# Substitutions in an antibody Fv against a beta-ketoacyl synthase

The target is a beta-ketoacyl synthase from Cutibacterium avidum, or possibly one domain of it.

Target sequence: MVMTVRARGSKASWKVLAGDQIIGRLDRWITARGMRFYSAIAYHPTTGTPIRLEASSDMSERIELILRAWHDPESYTPHSPW

Starting Fv, numbered sequentially along each chain: VH: EVKLQQSGAELVKPGASVKLSCTASGFTSTQSIEHWVKQRPGQGLEWIGRIYLSNGNIKYDPKFQGKATITVDMYSNIAYLRLTSLTSEDTAVYYCGRQDLVDDDFLWGAGTTVTVSS VL: DIELTQSPSSVPVTLGESVSISCRSSTSDPILASNLFIYWFLQRPGQSPQLLIYYNSNRASGVSDRFSGSGSGTDFTLRISRVEAGDFGVYYCLQLSVTPYTFGSGTKLEIK

Predicted starting complex, target first:
Amino acid sequence: MVMTVRARGSKASWKVLAGDQIIGRLDRWITARGMRFYSAIAYHPTTGTPIRLEASSDMSERIELILRAWHDPESYTPHSPW
Amino acid sequence: EVKLQQSGAELVKPGASVKLSCTASGFTSTQSIEHWVKQRPGQGLEWIGRIYLSNGNIKYDPKFQGKATITVDMYSNIAYLRLTSLTSEDTAVYYCGRQDLVDDDFLWGAGTTVTVSS
Amino acid sequence: DIELTQSPSSVPVTLGESVSISCRSSTSDPILASNLFIYWFLQRPGQSPQLLIYYNSNRASGVSDRFSGSGSGTDFTLRISRVEAGDFGVYYCLQLSVTPYTFGSGTKLEIK
Repeated sequence: MVMTVRARGSKASWKVLAGDQIIGRLDRWITARGMRFYSAIAYHPTTGTPIRLEASSDMSERIELILRAWHDPESYTPHSPW
Repeated sequence: EVKLQQSGAELVKPGASVKLSCTASGFTSTQSIEHWVKQRPGQGLEWIGRIYLSNGNIKYDPKFQGKATITVDMYSNIAYLRLTSLTSEDTAVYYCGRQDLVDDDFLWGAGTTVTVSS
Repeated sequence: DIELTQSPSSVPVTLGESVSISCRSSTSDPILASNLFIYWFLQRPGQSPQLLIYYNSNRASGVSDRFSGSGSGTDFTLRISRVEAGDFGVYYCLQLSVTPYTFGSGTKLEIK
């Protein structure tokens, strides 16, 4: 099943949607040297619990990672080694 | 205007059951998590459990397993907390809280006082 | 289960001062610790709690910029600049990462 994925929001904060479903969020911040970075959080599809993902300067790559986490959340959910 | 309205105070006898309600108004999305929280007199906050309204997924703190039951009527937008086999340990204020993924808010009801007295 | 220990348990503060409140996680799992999501709430006397900070550092809508959250891993801090009369009450942290979700022990901010 293919779903349209888009980001909707302000210049510095977006909700990431698959169809009408919010699946994550992005927050942009700018380093002292003017580099743009995006913090990424995916929402767990069953529990709504946020899953922290690595930040990156590539917004589109972060959107794709959020979508991957939404489809396979157990691969991205932190686990105790115990 | 969004708000959570909780049912009125309950005075009940040990061994009885009680069903508390939390009515949500002004919310437009099922992408929210409804929490229940206990606060005994003069004490801190204690998480009971939550339901993810998008799919009905429920989790409880193991301490409340068998004591508490969370349900929601999605047509009326009313969440419920049922407490069974009441003892003096259950005397507390019970809050509902709603964590909204759309606007990132976490709203609290005013609380319902349950007093268990013989 | 993750235990959140707040310090100090009580702090007397003069109006206009700044104060910091600590929330520390008991988890020994470094992977879990690096992924905690902390909320901060204020419960004023006789009232229900009010959200101040979500996801460690994001200020809730309508909350004064005198409040800021920071931290990662096992240590999180709420800072309150220029304390006002409406800031007195009990502050709670909450972790919403792993069930059972757990509140911190609480920090009472009171007039010196």

All structures and binding effects described here are computed predictions, and none has been measured.

## Round 1: heavy-chain S54R

Heavy-chain S54R, in CDR-H2, comes out ahead of the starting design in the prediction. The serine only grazes the target's Gln21. The arginine hydrogen-bonds to that residue and to the backbone of target Pro45, and it lies against target Trp70. Its length and hydrogen-bond donors probably help in this setting by reaching groups that serine cannot. This variant becomes the running best.

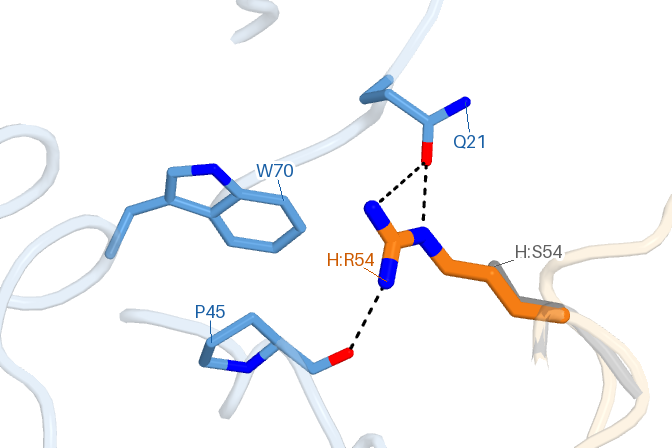
Heavy-chain S54R is shown with target Gln21, Pro45 and Trp70, with the old side chain in gray, the new one in orange and the target's residues in blue. In every panel, a dashed line is a polar contact in that particular model; only those that persist from model to model count as bonds in the text.

## Round 2: light-chain Y55R

With light-chain Y55R, in CDR-L2, predicted binding is essentially unchanged. The tyrosine rests on the target's Arg25, Ile41 and Pro50. The arginine keeps the Ile41 contact but brings its positive charge close to Arg25.

CDR-H3 adjusts as well. Heavy-chain Asp104 loses its salt bridge to target Lys15, and heavy-chain Val102 takes over the backbone hydrogen bond to that lysine from heavy-chain Leu101, which now engages target Arg25 and Gly48. These new contacts may offset the repulsion. The running best keeps its tyrosine.

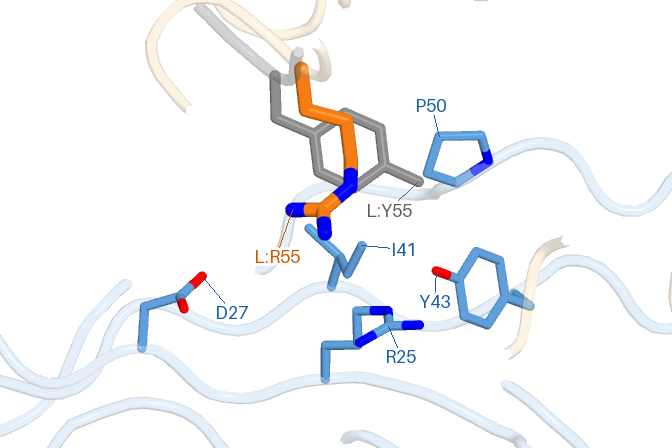
Light-chain Y55R is shown with target Arg25, Asp27, Ile41, Tyr43 and Pro50.

## Round 3: heavy-chain R54Y and light-chain Y55W

Together, heavy-chain R54Y and light-chain Y55W are computed to be strongly unfavorable. The variant cannot be placed reliably on the target, so there are no new contacts to interpret. Tyrosine would be unlikely to reproduce the arginine's hydrogen bonds to target Gln21 and Pro45, and tryptophan could crowd the surface around target Arg25, Ile41 and Pro50. Either could be responsible, and neither is kept.

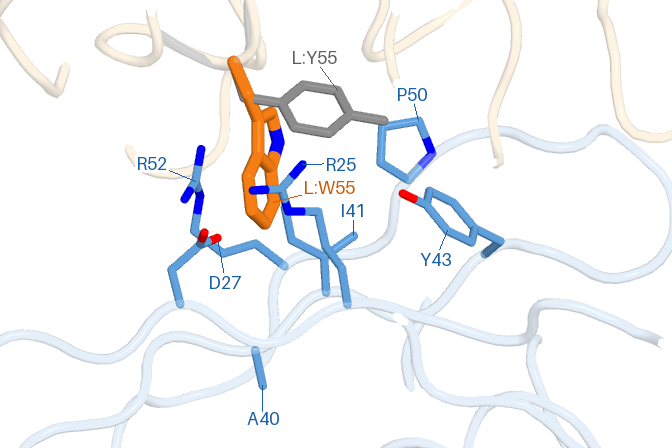
Light-chain Y55W, laid onto the earlier design's pose, is shown with target Arg25, Asp27, Ile41, Tyr43, Pro50 and Arg52.

## Round 4: heavy-chain Y52I

The prediction puts heavy-chain Y52I far behind the running best. The tyrosine, in CDR-H2, lies along the target's Thr46, Thr47 and Gly48, and with isoleucine no dependable binding mode emerges. A broad ring suits a stretch of small residues with accessible backbone, and a short, branched side chain probably cannot cover the same area. The tyrosine stays.

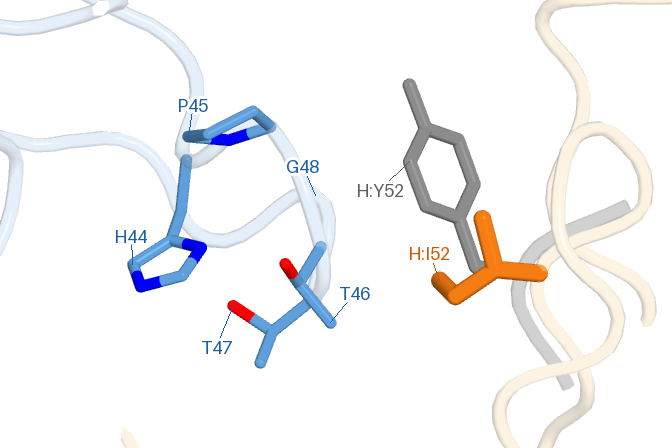
Heavy-chain Y52I is shown with target His44, Pro45, Thr46, Thr47 and Gly48.

## Round 5: heavy-chain Q31N

Heavy-chain Q31N, in CDR-H1, is computed to be favorable. The glutamine already sits against the target's Gln21 and Ile22 and hydrogen-bonds to the Ile22 backbone. Asparagine preserves all of this and adds hydrogen bonds to the backbone of target Asp20 and to Gln21. Being a methylene shorter seems to put the amide in better register with this stretch of chain.

Elsewhere, heavy-chain Tyr52 gains a hydrogen bond to target Gln21, and light-chain Tyr55 gains one to target Tyr43. Heavy-chain Leu101 gives up its backbone bond to target Lys15 but meets target Ile22. The asparagine joins heavy-chain Arg54 in the running best.

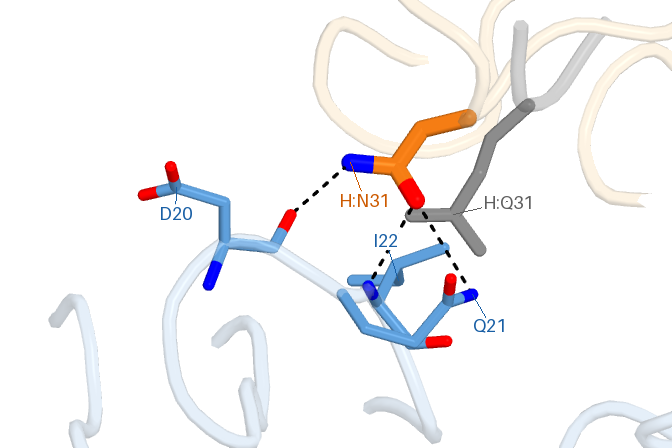
Heavy-chain Q31N is shown with target Asp20, Gln21 and Ile22.

## Round 6: heavy-chain R50Y

Heavy-chain R50Y, in CDR-H2, comes out behind in the prediction. The arginine makes only glancing contact with the target's Thr47, whereas the tyrosine presses against it. Nearby, heavy-chain Arg54 leaves target Pro45 and Trp70 for a salt bridge with target Asp20, and heavy-chain Asn55 picks up a hydrogen bond to the Pro45 backbone. These exchanges do not clearly explain the loss, but closer contact at one position evidently need not improve the whole interface. The substitution is dropped.

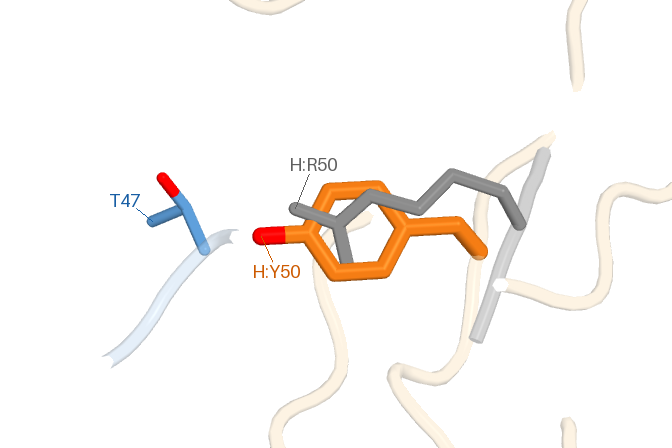
Heavy-chain R50Y is shown with target Thr47.

## Round 7: heavy-chain D103W

Heavy-chain D103W makes no appreciable difference to predicted binding. This CDR-H3 aspartate has no persistent contact with the target, and even tryptophan only brushes the target's Arg6. The position appears to lie outside the main interface, where a large hydrophobic ring finds little to bury itself against. The running best is unchanged.

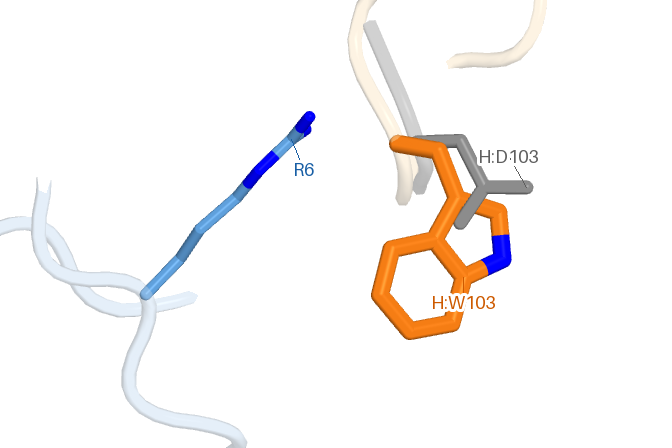
Heavy-chain D103W is shown with target Arg6.

## Round 8: heavy-chain I33F and light-chain V98Y

Combining heavy-chain I33F with light-chain V98Y gives a design that comes out ahead in the prediction. In CDR-H1, the isoleucine meets only the target's Gly48, while phenylalanine covers Thr47 as well. In CDR-L3, the valine has no lasting target contact, and the tyrosine just reaches target Pro78.

Heavy-chain Arg50 now hydrogen-bonds to the target's Thr47 backbone, heavy-chain Arg54 forms a salt bridge with target Asp20, and light-chain Leu32 meets target His79. In exchange, heavy-chain Asn31, Tyr52 and Arg54 lose their hydrogen bonds to target Gln21. A flat ring over a threonine and a glycine is chemically plausible, but neither substitution is tested alone, so the credit belongs to the pair. Both enter the running best.

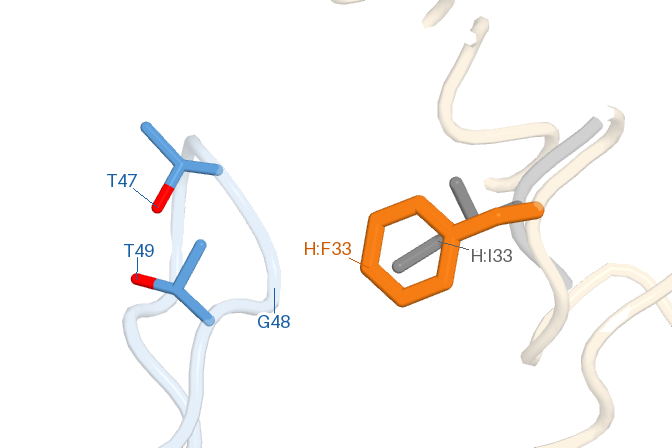
Heavy-chain I33F is shown with target Thr47, Gly48 and Thr49.

## Round 9: heavy-chain D104W and light-chain S34R

Heavy-chain D104W with light-chain S34R falls far behind in the prediction, and the modelled complex is too uncertain to read. In the running best, the CDR-H3 aspartate forms salt bridges with the target's Lys15 and Arg25, and the CDR-L1 serine hydrogen-bonds through its backbone to target Arg52. The pair removes a complementary negative charge at one site and introduces a positive charge near a target arginine at the other. Both changes could hurt, and this round cannot separate them. Neither is carried forward.

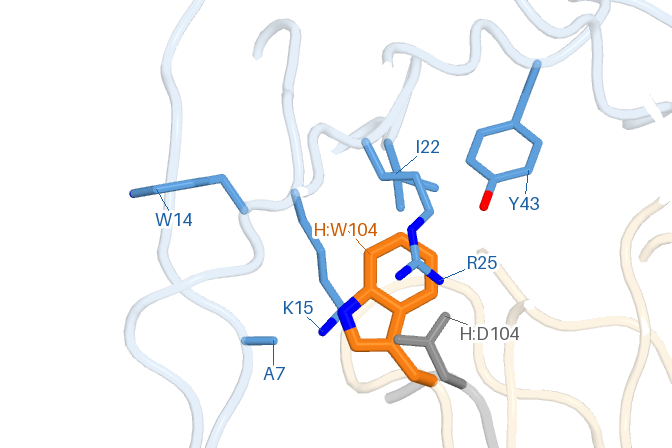
Heavy-chain D104W is shown with target Ala7, Trp14, Lys15, Ile22, Arg25 and Tyr43.

## Round 10: heavy-chain R54Y and light-chain F37Q

The computed effect of heavy-chain R54Y with light-chain F37Q is very unfavorable. Heavy-chain Tyr54 stays against the target's Gln21 but cannot make the arginine's salt bridge to Asp20. In CDR-L1, the phenylalanine spans target Ile41, Pro50 and Arg52. Glutamine retains Pro50 and hydrogen-bonds to Arg52, but it loses Ile41.

A polar amide may be a poor replacement for a ring on this largely nonpolar patch. However, heavy-chain R54Y also appears in the unfavorable pair of round 3, so it remains a suspect too. The running best stands.

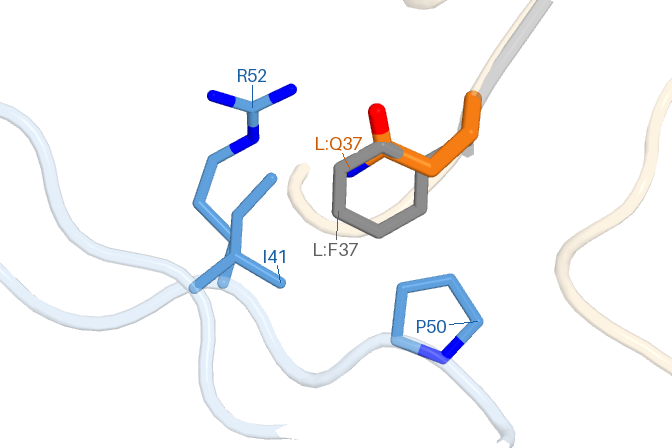
Light-chain F37Q is shown with target Ile41, Pro50 and Arg52.

## Round 11: light-chain N35I/F37L

Light-chain N35I/F37L, both in CDR-L1, is computed to be unfavorable. The asparagine hydrogen-bonds to the backbone of the target's Pro50 and Arg52 and touches Pro78. Isoleucine lies against Arg52 and Pro78, but its side chain has no polar group and those bonds disappear. Leucine keeps the phenylalanine's contacts with target Ile41 and Pro50 while falling short of Arg52.

Heavy-chain Asn31 and Tyr52 and light-chain Leu32 also lose some packing. The loop probably benefits from polar anchoring and aromatic coverage, though their shares are unresolved. Both substitutions are discarded.

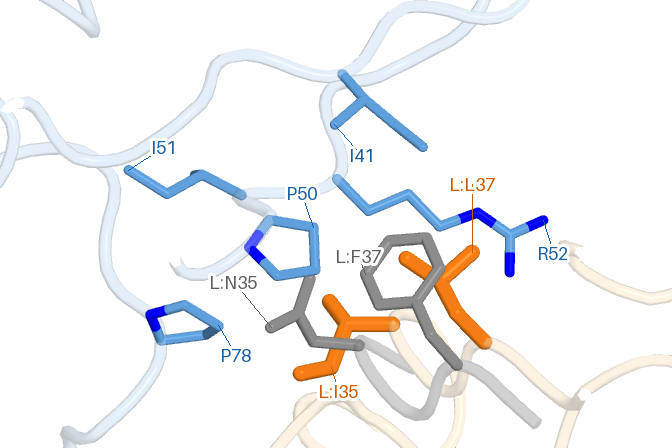
Light-chain N35I/F37L is shown with target Ile41, Pro50, Ile51, Arg52 and Pro78.

## Round 12: heavy-chain N31I and light-chain L32S

For heavy-chain N31I with light-chain L32S, the predicted result is far behind the running best. No trustworthy docking is obtained, so only the original contacts can guide us. Isoleucine lacks the amide that bonds to the backbone of the target's Asp20 and Ile22. In CDR-L1, serine offers much less surface than leucine to target Pro78 and His79. Either loss could matter, and the pair is not kept.

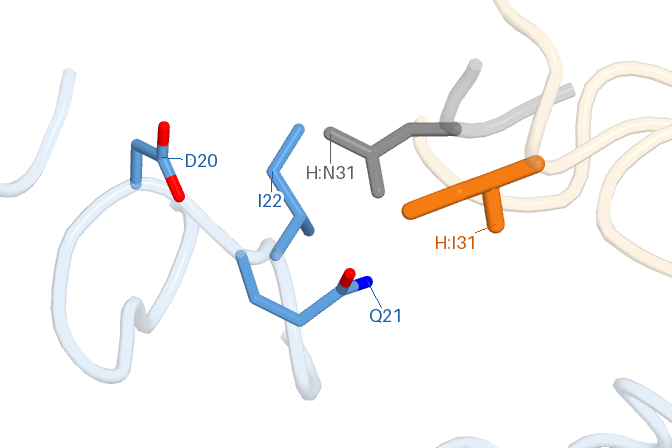
Heavy-chain N31I is shown with target Asp20, Gln21 and Ile22.

## Round 13: heavy-chain R54S and light-chain L36I

Heavy-chain R54S with light-chain L36I comes out about level in the prediction. Restoring the serine removes the salt bridge to the target's Asp20 and leaves only a faint contact with Gln21. In CDR-L1, isoleucine skims target Arg52 much as leucine does.

Heavy-chain Asn31 and Tyr52 lose some packing but regain their hydrogen bonds to target Gln21, and heavy-chain Asn55 bonds to the target's Pro45 backbone. These neighbors may compensate for the arginine, which suggests that its advantage in round 1 depends on context. The running best retains heavy-chain Arg54 and light-chain Leu36.

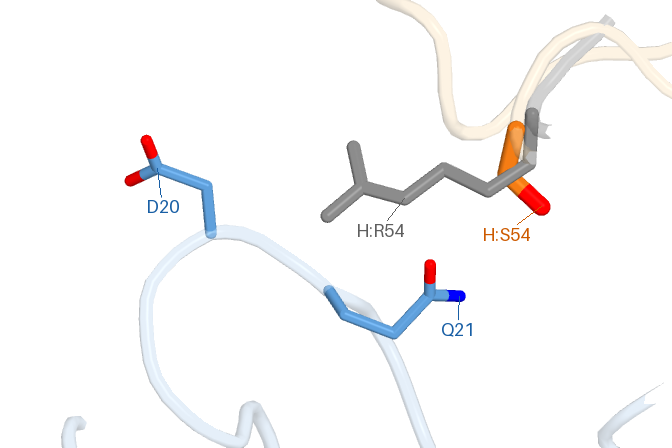
Heavy-chain R54S is shown with target Asp20 and Gln21.

## Round 14: heavy-chain Y52H and light-chain D29S

Pairing heavy-chain Y52H with light-chain D29S is computed to be highly unfavorable, and the variant's position on the target is left unresolved. The CDR-L1 aspartate is only in loose contact with the target's His79, Ser80 and Pro81, whereas the tyrosine covers Thr46 through Gly48. Given round 4, the smaller, more polar histidine is the likelier cause, although this pair does not isolate it. Neither substitution is adopted.

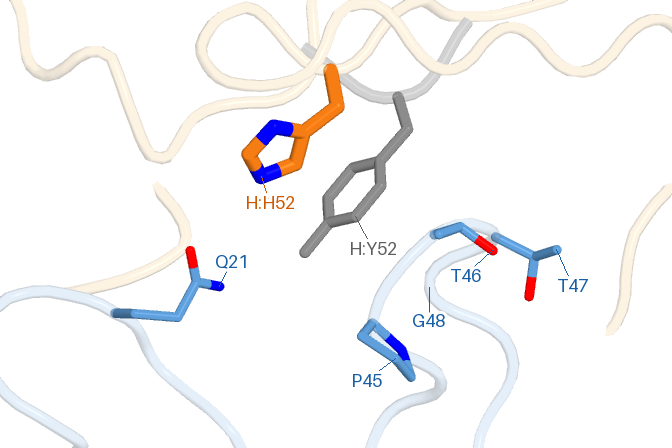
Heavy-chain Y52H is shown with target Gln21, Pro45, Thr46, Thr47 and Gly48.

## Round 15: heavy-chain D104W

On its own, heavy-chain D104W comes out far behind in the prediction. Again no credible binding geometry emerges, so this substitution is enough to account for round 9, and the effect of light-chain S34R remains unknown. Tryptophan probably removes the charge pairing with the target's Lys15 and Arg25 while forcing a bulky ring beside them. The same exchange is neutral at heavy-chain position 103, where the aspartate has no steady partner. Heavy-chain Asp104 stays.

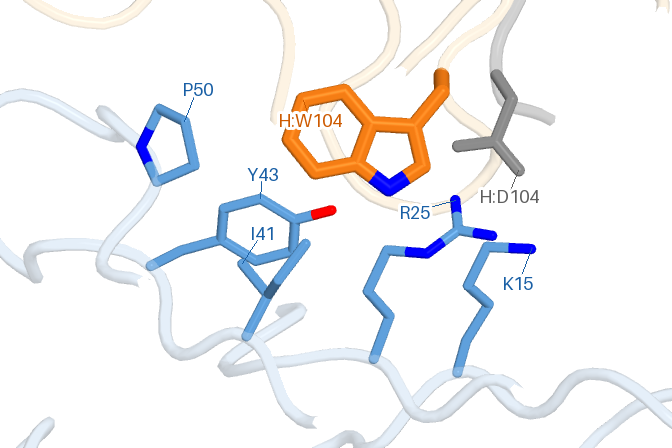
Heavy-chain D104W, laid onto the earlier design's pose, is shown with target Lys15, Arg25, Ile41, Tyr43 and Pro50.

## The resulting design

The overall best is the design from round 8, carrying heavy-chain Q31N/I33F/S54R and light-chain V98Y. It comes out far ahead of the starting Fv in the prediction, with moderate confidence in the modelled interface.

Final sequence: VH: EVKLQQSGAELVKPGASVKLSCTASGFTSTNSFEHWVKQRPGQGLEWIGRIYLRNGNIKYDPKFQGKATITVDMYSNIAYLRLTSLTSEDTAVYYCGRQDLVDDDFLWGAGTTVTVSS VL: DIELTQSPSSVPVTLGESVSISCRSSTSDPILASNLFIYWFLQRPGQSPQLLIYYNSNRASGVSDRFSGSGSGTDFTLRISRVEAGDFGVYYCLQLSYTPYTFGSGTKLEIK

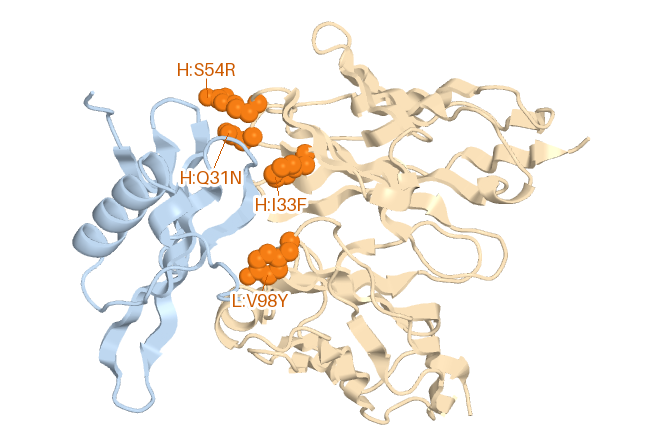
The whole final complex is shown with the target in pale blue, the binder in pale orange and the side chains that differ from the start as orange spheres.

## What this target wants from a binder

The clearest predicted preferences are in the heavy chain: Asp104 to pair with the target's Lys15 and Arg25, Tyr52 to cover the target's Thr46 to Gly48 loop, and the short amide of Asn31 to bond to the target's Asp20 and Ile22 backbone. Heavy-chain Arg50 is preferred to tyrosine. Heavy-chain Arg54 helps early but appears replaceable in the later context, and heavy-chain Phe33 is favored in combination with light-chain Tyr98.

In the light chain, the evidence comes mostly from paired substitutions. The predictions favor keeping polar Asn35 by the target's Pro50 and Arg52 backbone, aromatic Phe37 over target Ile41, Pro50 and Arg52, and nonpolar Leu32 against target Pro78 and His79.

They offer no gain from arginine at light-chain position 55 or tryptophan at heavy-chain position 103. They argue against tryptophan at heavy-chain position 104, smaller side chains at heavy-chain position 52 and, less certainly, tyrosine at heavy-chain position 54 or isoleucine in place of the asparagines that bond to the target's backbone.